Minibinder design against a DUF4351 domain-containing protein

The target is a DUF4351 domain-containing protein from Oscillatoriophycideae.

Target sequence: MFALGDLRETRVYQEGRQAEGTELVLRLLHRRLGAIAPQQQQQILALPLAQLEELAEALLDWHSPAELTRWLAEHPTVANSV

Starting binder sequence: SDEEELRDFSIAAELIALIGKLSSPERGAEIIRRIFRRVERRVEDPEIIEEARRIAERFIRELDELLQ

Predicted structure:
Amino acid sequence: MFALGDLRETRVYQEGRQAEGTELVLRLLHRRLGAIAPQQQQQILALPLAQLEELAEALLDWHSPAELTRWLAEHPTVANSV
Amino acid sequence: SDEEELRDFSIAAELIALIGKLSSPERGAEIIRRIFRRVERRVEDPEIIEEARRIAERFIRELDELLQ
């Protein structure tokens, strides 16, 4: 039953790690910019990994919430496309 | 200010650790190098720069080991 060759490849493990990473990014954004709108939080929770990585790098250059708002408008998620 | 530089360092260090654990080894190493270069350009205190370098190099080494 534990013949899992690589637990890190299971869907549950991958989703858990990305969820932890997303929550860290949200905490860093709160530290950098202050309060983040609930809709922005939902957009960030929905980002694919590559966009989460880009967000994480970009937030280092930000000084205001307007920059996050602009970034999210430039990186629409599936939820925003509907 | 010294407080802003420590905050920039703290955020960068957490992002480096995140990238090292979450990203593919090749992409992660590239992102971490870019994060360190941002710290190096924005921070004047050489002790803060050296600590950021140590952290970045540690995670890059770990990623490079995965590529071998």

All structures and effects on binding described here are computer predictions, not measurements.

The first step makes the substitutions S10E, I11Y and A12G in the starting binder, and the variant is predicted to bind worse. Binder S10 hydrogen-bonds to target R31, whereas E10 finds no lasting partner. Binder I11 lies against target L28 and L60, while the larger Y11 lies against L28 and R31. The binder shifts, and its E14 and L15 both lose contact with target L28. Poorer cover of that leucine may explain the result, but no single substitution can be blamed. The starting binder remains the parent, meaning the best design so far, on which each step is built.

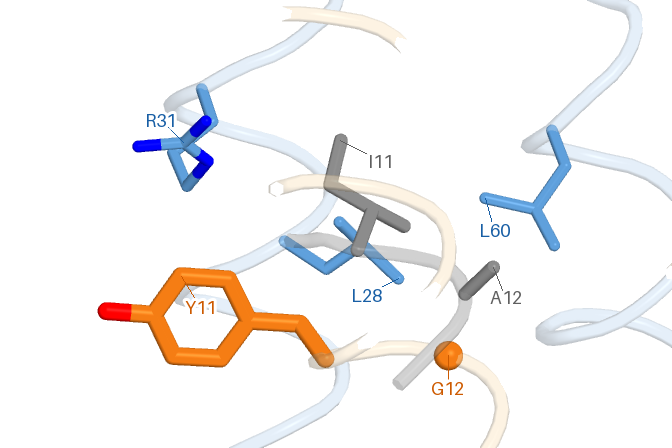
I11Y and A12G near target L28, R31 and L60, with the old binder laid onto the new pose, old side chains in gray, new ones in orange and target residues in blue. Each close-up shows one of several predicted models, with close polar atoms joined by dashes; the text goes by what most predictions agree on, which may be fewer bonds.

Step 2 combines E14Q, K21Y and R34E, and scores far below the parent. No reliable placement on the target emerges for this variant. In the parent, binder E14 forms a salt bridge with target R31, binder K21 only grazes the target, and binder R34 pairs with target E57. R34E would put one acid beside another, a plausible cause that is not tested alone.

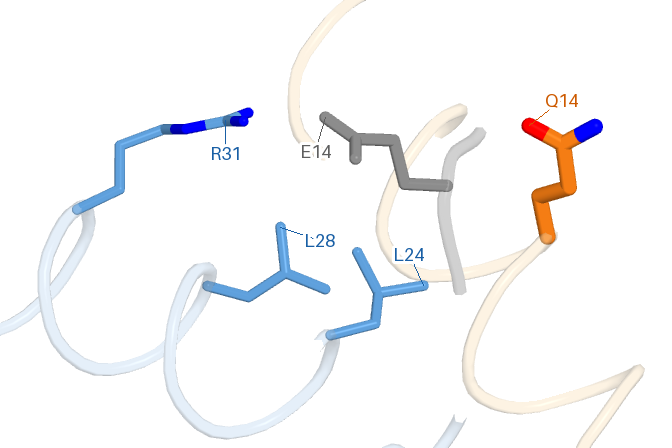
E14Q near target L24, L28 and R31, with the variant laid onto the parent's pose.

Step 3, R27P, is predicted to weaken binding. Binder R27 sits in the loop between the first two helices, where it rests against target E53 and forms a salt bridge with it. Proline makes no stable contact with the target. Losing the charge pair is the simplest explanation, although proline also restricts the backbone.

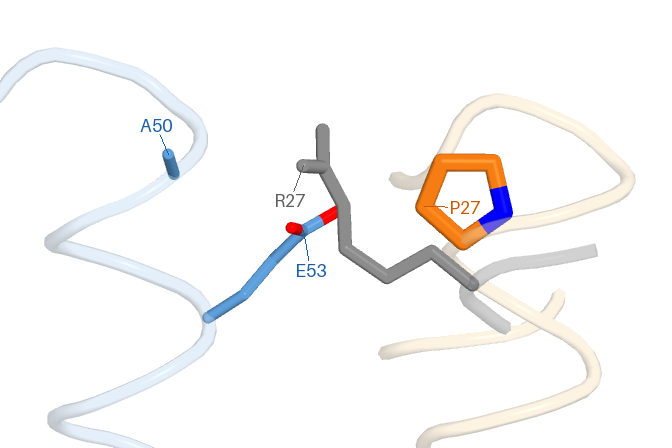
R27P beside target A50 and E53.

In step 4, L22M scores about level with the parent. Binder L22, at the end of the first helix, touches target R17, Q18 and L49. Methionine keeps L49 and exchanges the others for target G21 and L52, while the hydrogen bond from binder S10 to target R31 disappears. This site seems to accept either nonpolar side chain, and the parent keeps its leucine.

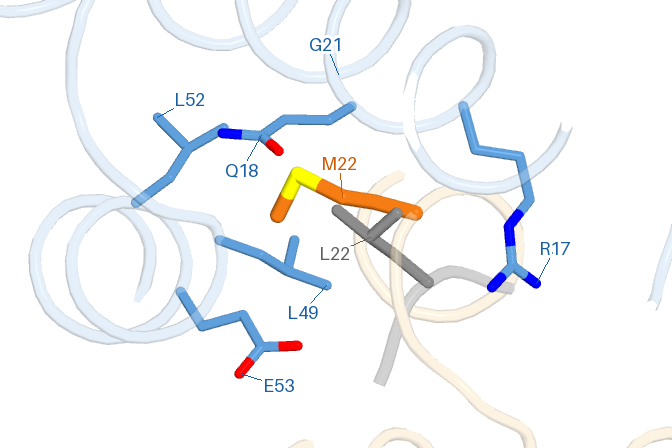
L22M among target R17, Q18, G21, L49, L52 and E53.

Step 5 makes A12I, and the predicted effect is negative. Binder A12, in the first helix, only brushes target L60, whereas isoleucine reaches target L28, A56, L59 and L60. The binder moves, however, and its S10 and E14 lose their polar links to target R31, with E14 also leaving target L28. Binder L15 already covers this hydrophobic patch in the parent, so extra bulk at position 12 probably gains its contacts by displacing the helix.

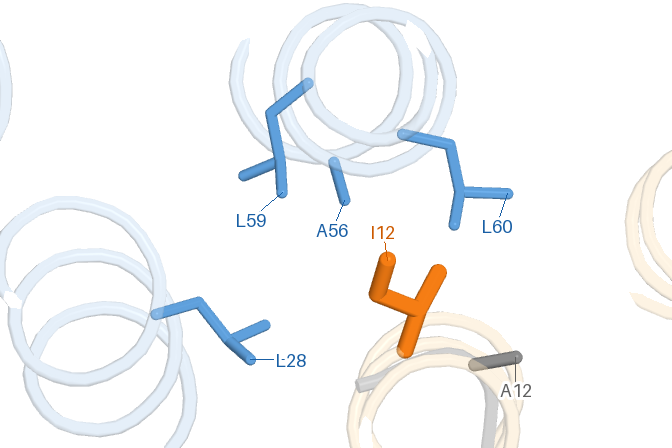
A12I against target L28, A56, L59 and L60, with the old binder laid onto the new pose.

With R27N, step 6 is predicted to bind worse than the parent. Asparagine, like proline, keeps neither the packing nor the salt bridge that arginine makes with target E53. Since two very different replacements share this loss and this outcome, the length and positive charge of arginine are likely what matter.

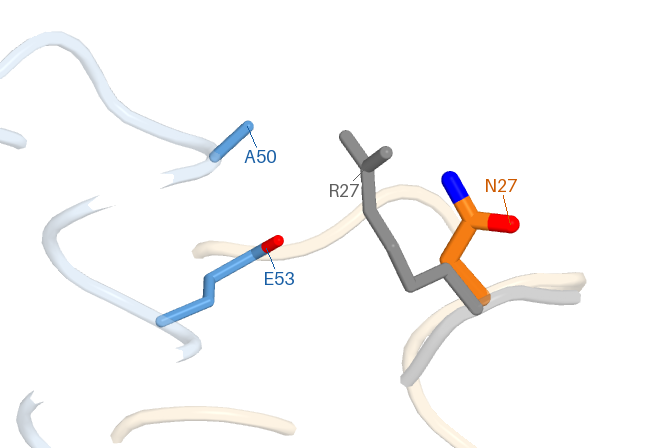
R27N beside target A50 and E53.

Step 7 introduces E14L, L18F and I31E, which together are predicted to weaken binding greatly. Binder L14 loses the glutamate's contacts with target L28 and R31. Binder L18 fits against target G21 and L24, but F18 merely grazes target Y13. In the second helix, binder I31 lies along target E53 and E57, so E31 brings a negative charge close to both acids. The binder shifts, and its L15 leaves target L28 and L59. Repulsion and a poor fit of the aromatic ring could both contribute.

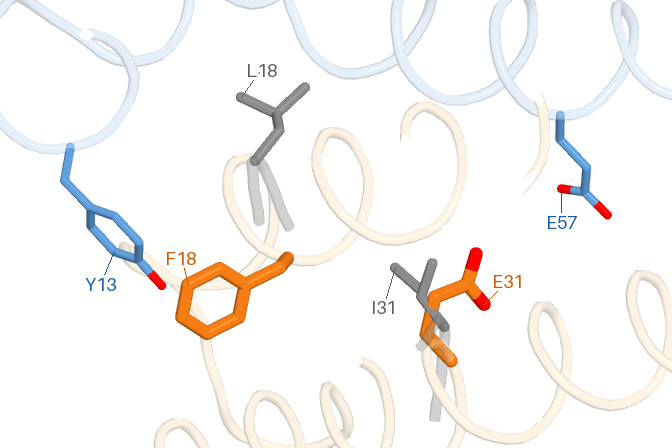
L18F and I31E with target Y13 and E57, the old binder laid onto the new pose.

Step 8 is the single substitution S23A, and it scores far below the parent. The hydroxyl of binder S23, in the loop, hydrogen-bonds to target E53. Alanine lacks that group, and the variant cannot be placed on the target with confidence. So large an effect from so small a change suggests that the serine anchors the loop to the target or helps set its shape.

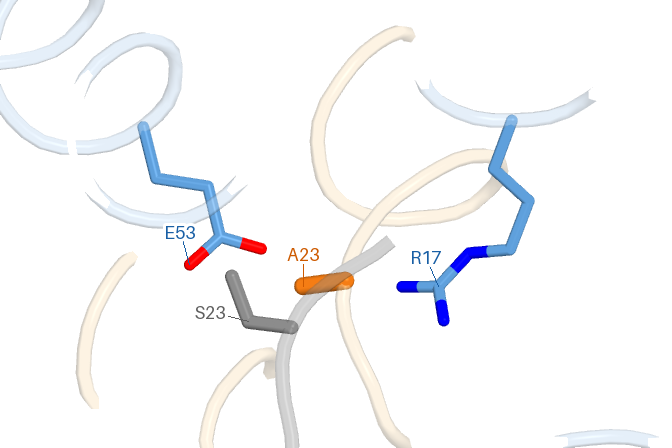
S23A near target R17 and E53.

The predicted effect of I11L, A12L and L22K in step 9 is negative. Binder L11 keeps target L28 but loses L60, and binder K22 keeps target L49 but loses R17 and Q18. Binder L12 settles onto target L28, A56 and L60. As with A12I, the binder moves and its S10 and E14 let go of target R31. The repeated pattern points to crowding at position 12, though the other substitutions may share the cost.

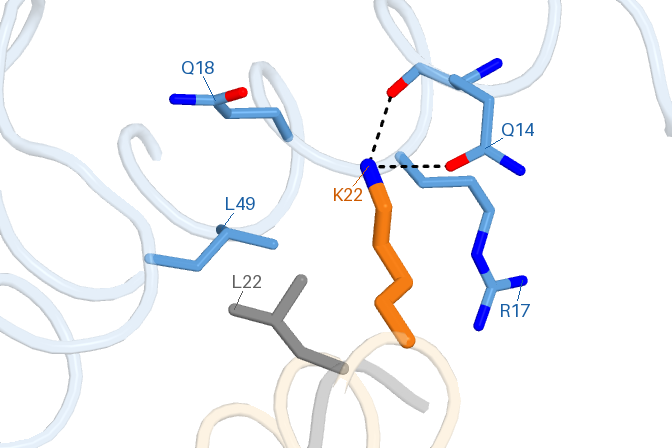
L22K near target Q14, R17, Q18 and L49, with the old binder laid onto the new pose.

Step 10 makes R38K, R42K and A52L, and the variant is predicted to bind better. In the second helix, binder R38 forms salt bridges with target E57 and D61. K38 keeps the bridge to D61 and still rests on target L60. Binder K42 remains near the like-charged target R32, but adds a hydrogen bond to the backbone of target L60. Binder position 52, in the third helix, has no lasting target contact as either residue, and binder I11 loses target L28. The shorter lysines may suit this edge of the site, or the new leucine may help the binder's own fold. All three substitutions are carried forward in the new parent.

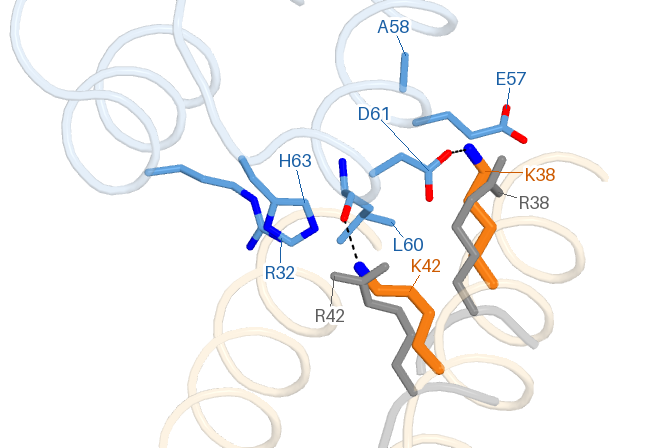
R38K and R42K near target R32, E57, L60 and D61.

In step 11, S23R is predicted to weaken binding sharply. Arginine loses the serine's hydrogen bond to target E53 and finds no steady partner, despite its complementary charge. New contacts elsewhere, including a hydrogen bond from binder S24 to target E53, do not compensate. Taken with S23A, this suggests that position 23 needs a small side chain with a well-placed hydrogen-bond donor.

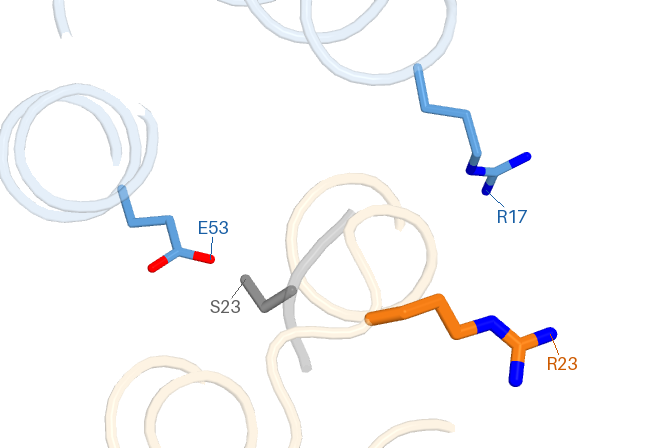
S23R near target R17 and E53.

Step 12, with E14Q, R27E and R34W, scores far below the parent. Binder Q14 touches target L24 in place of L28 and R31. Binder E27 faces target E53 with a like charge, and binder W34 still lies on target E57 but cannot form a salt bridge. The pose changes, pulling binder I11 off target R32 and L60 and binder L15 off target L28. Removing positive charge opposite the target's glutamates is a likely cause, in keeping with the earlier substitutions of binder R27.

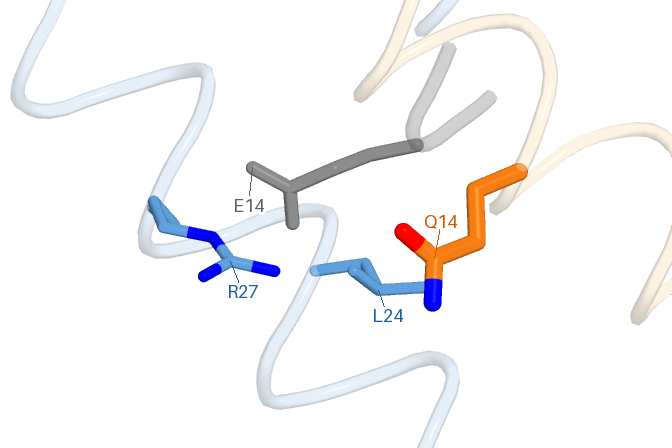
E14Q near target L24 and R27, with the old binder laid onto the new pose.

For L15Y, K21L and R27G in step 13, the predicted effect is strongly negative. Binder L15 sits among target L28, A56, L59 and L60, whereas Y15 only skims A56 in a shifted pose. Binder position 21 grazes target R17 both before and after, and binder G27 gives up the salt bridge to target E53. Tyrosine may be too large or too polar for the leucine's site, adding to the cost expected from losing the loop arginine.

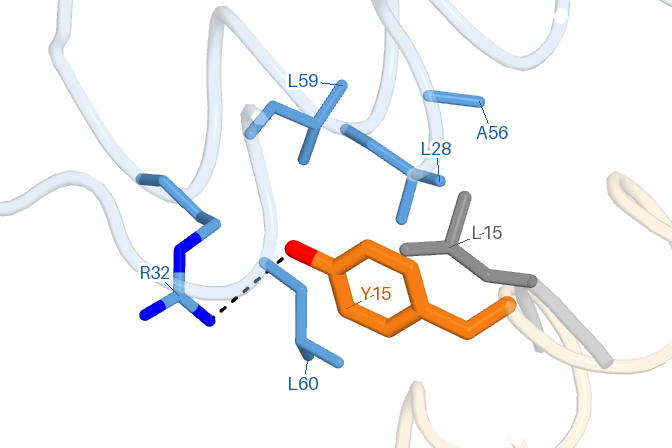
L15Y with target L28, R32, A56, L59 and L60.

Step 14, K38N, leaves predicted binding essentially unchanged. Asparagine still touches target L60 and replaces the salt bridge to target D61 with a hydrogen bond, while binder I11 loses target L60. A neutral polar partner for D61 therefore appears sufficient here. The parent retains K38.

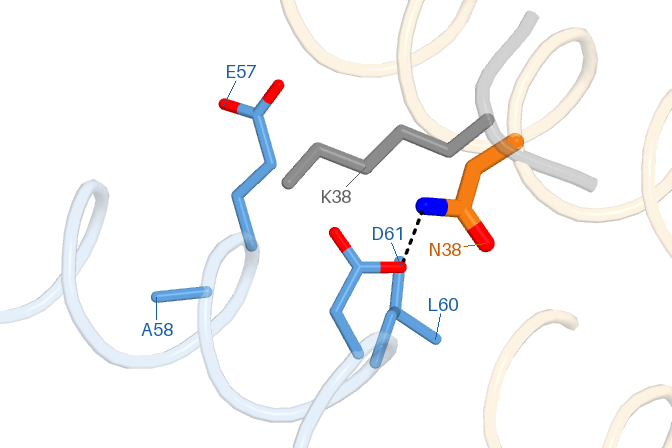
K38N beside target E57, A58, L60 and D61.

Step 15 combines I31V with the reversions K38R and K42R, and is predicted to bind much worse. Binder I31 rests on target E53, but the shorter valine only brushes target E57. Binder R38 regains its salt bridge to target E57, and binder R42 adds one to target D61, so extra salt bridges do not ensure a better prediction. The loss may come from thinner packing at position 31, from undoing the lysines, or from both.

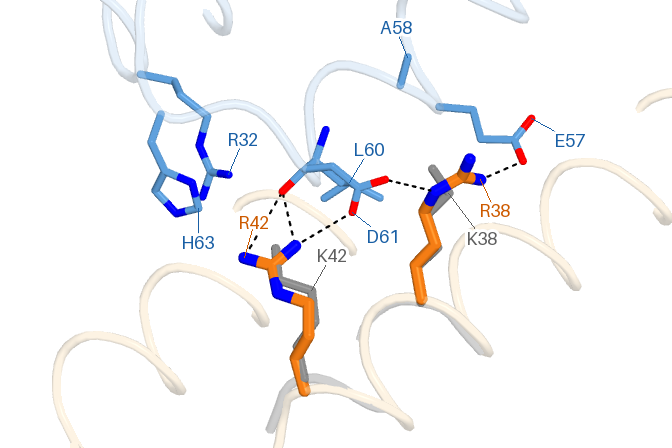
K38R and K42R near target R32, E57, L60 and D61.

In step 16, D8E and E14Q are predicted to strengthen binding. Binder E8, in the first helix, keeps the salt bridge to target R32 with a longer side chain. Binder Q14 gives up the bridge to target R31 but now lies against target L24 as well as L28. Binder I11 regains target L28 and loses L60. Better cover of target L24 and L28 may explain the gain, as may the added reach of E8. E14Q also appears in steps 2 and 12, which suggests that its companions caused much of those losses. Both substitutions enter the parent.

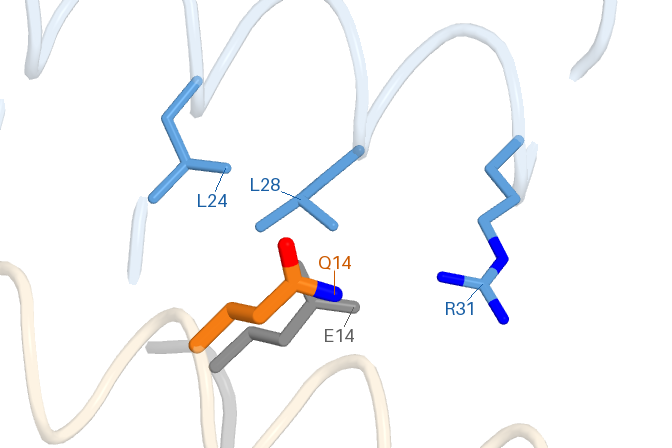
E14Q beside target L24, L28 and R31.

Step 17 makes S24P and scores above the parent. Binder S24 has only a glancing contact with target E53, and proline touches target L49 and E53 just as lightly, so the contacts do not explain the gain. Proline may stiffen the loop in a shape that presents binder S23 and R27 to target E53. The substitution is carried forward.

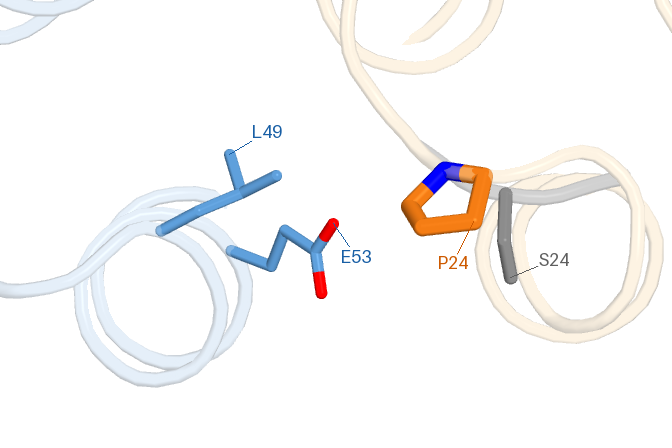
S24P near target L49 and E53.

Step 18 introduces I11L, Q14E and L52M, and the predicted effect is negative. Binder L11 keeps target L28 and R32 and adds L59 and L60. Binder E14 recovers the salt bridge to target R31 but leaves target L24, and binder M52, like the leucine before it, has no lasting target contact. The richer contacts give no clear reason for the decline, and the three effects cannot be separated. The parent is unchanged.

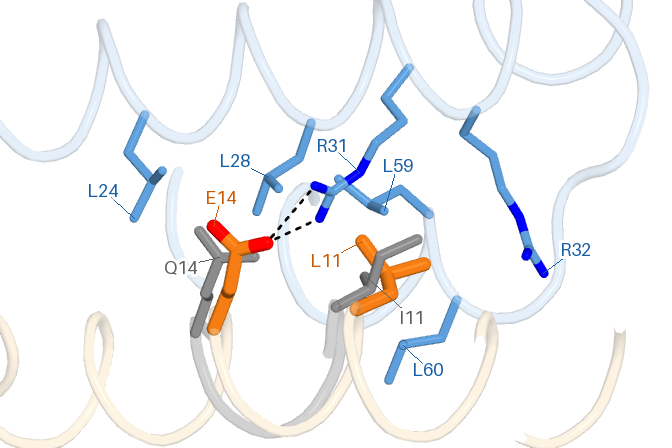
I11L and Q14E with target L24, L28, R31, R32, L59 and L60.

The best design overall comes from step 17. It carries D8E, E14Q, S24P, R38K, R42K and A52L, has a confidently modelled interface, and is predicted to bind far better than the starting binder.

Final binder sequence: SDEEELREFSIAAQLIALIGKLSPPERGAEIIRRIFRKVERKVEDPEIIEELRRIAERFIRELDELLQ

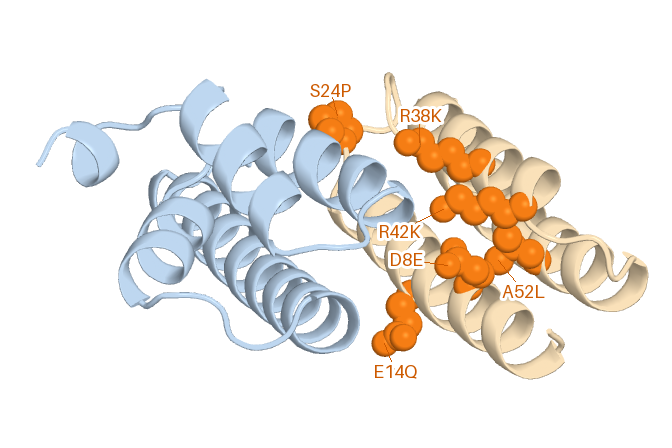
The whole final complex, with the target in pale blue, the binder in pale orange and side chains that differ from the start as orange spheres.

Against this target, the predictions favor a first helix that lays medium-sized aliphatic side chains on the hydrophobic surface. Binder L15 covers target L28, A56, L59 and L60, flanked by binder I11 and L18, with leucine or methionine at position 22 and a small alanine at position 12. Along the rim, the favored combination has binder E8 paired with target R32, binder S10 hydrogen-bonded to target R31, and binder Q14 against target L24 and L28.

Opposite the target's acidic residues, the predictions favor hydrogen-bond donors and positive charge. Target E53 is met by binder S23 and R27, in a loop that benefits from proline at position 24, and by packing from binder I19 and I31. Target E57 pairs with binder R34. Target D61 is met by binder K38 and K42, with asparagine an equal alternative at 38, while binder I35 rests on the neighbouring target L60.

The clearest changes to avoid in the binder are replacing S23, removing R27 and enlarging A12, each of which is predicted to weaken binding on its own. Acids facing target E53 or E57, aromatic rings at binder positions 15 and 18, and valine at binder position 31 also look unfavorable, although that evidence comes only from combined substitutions.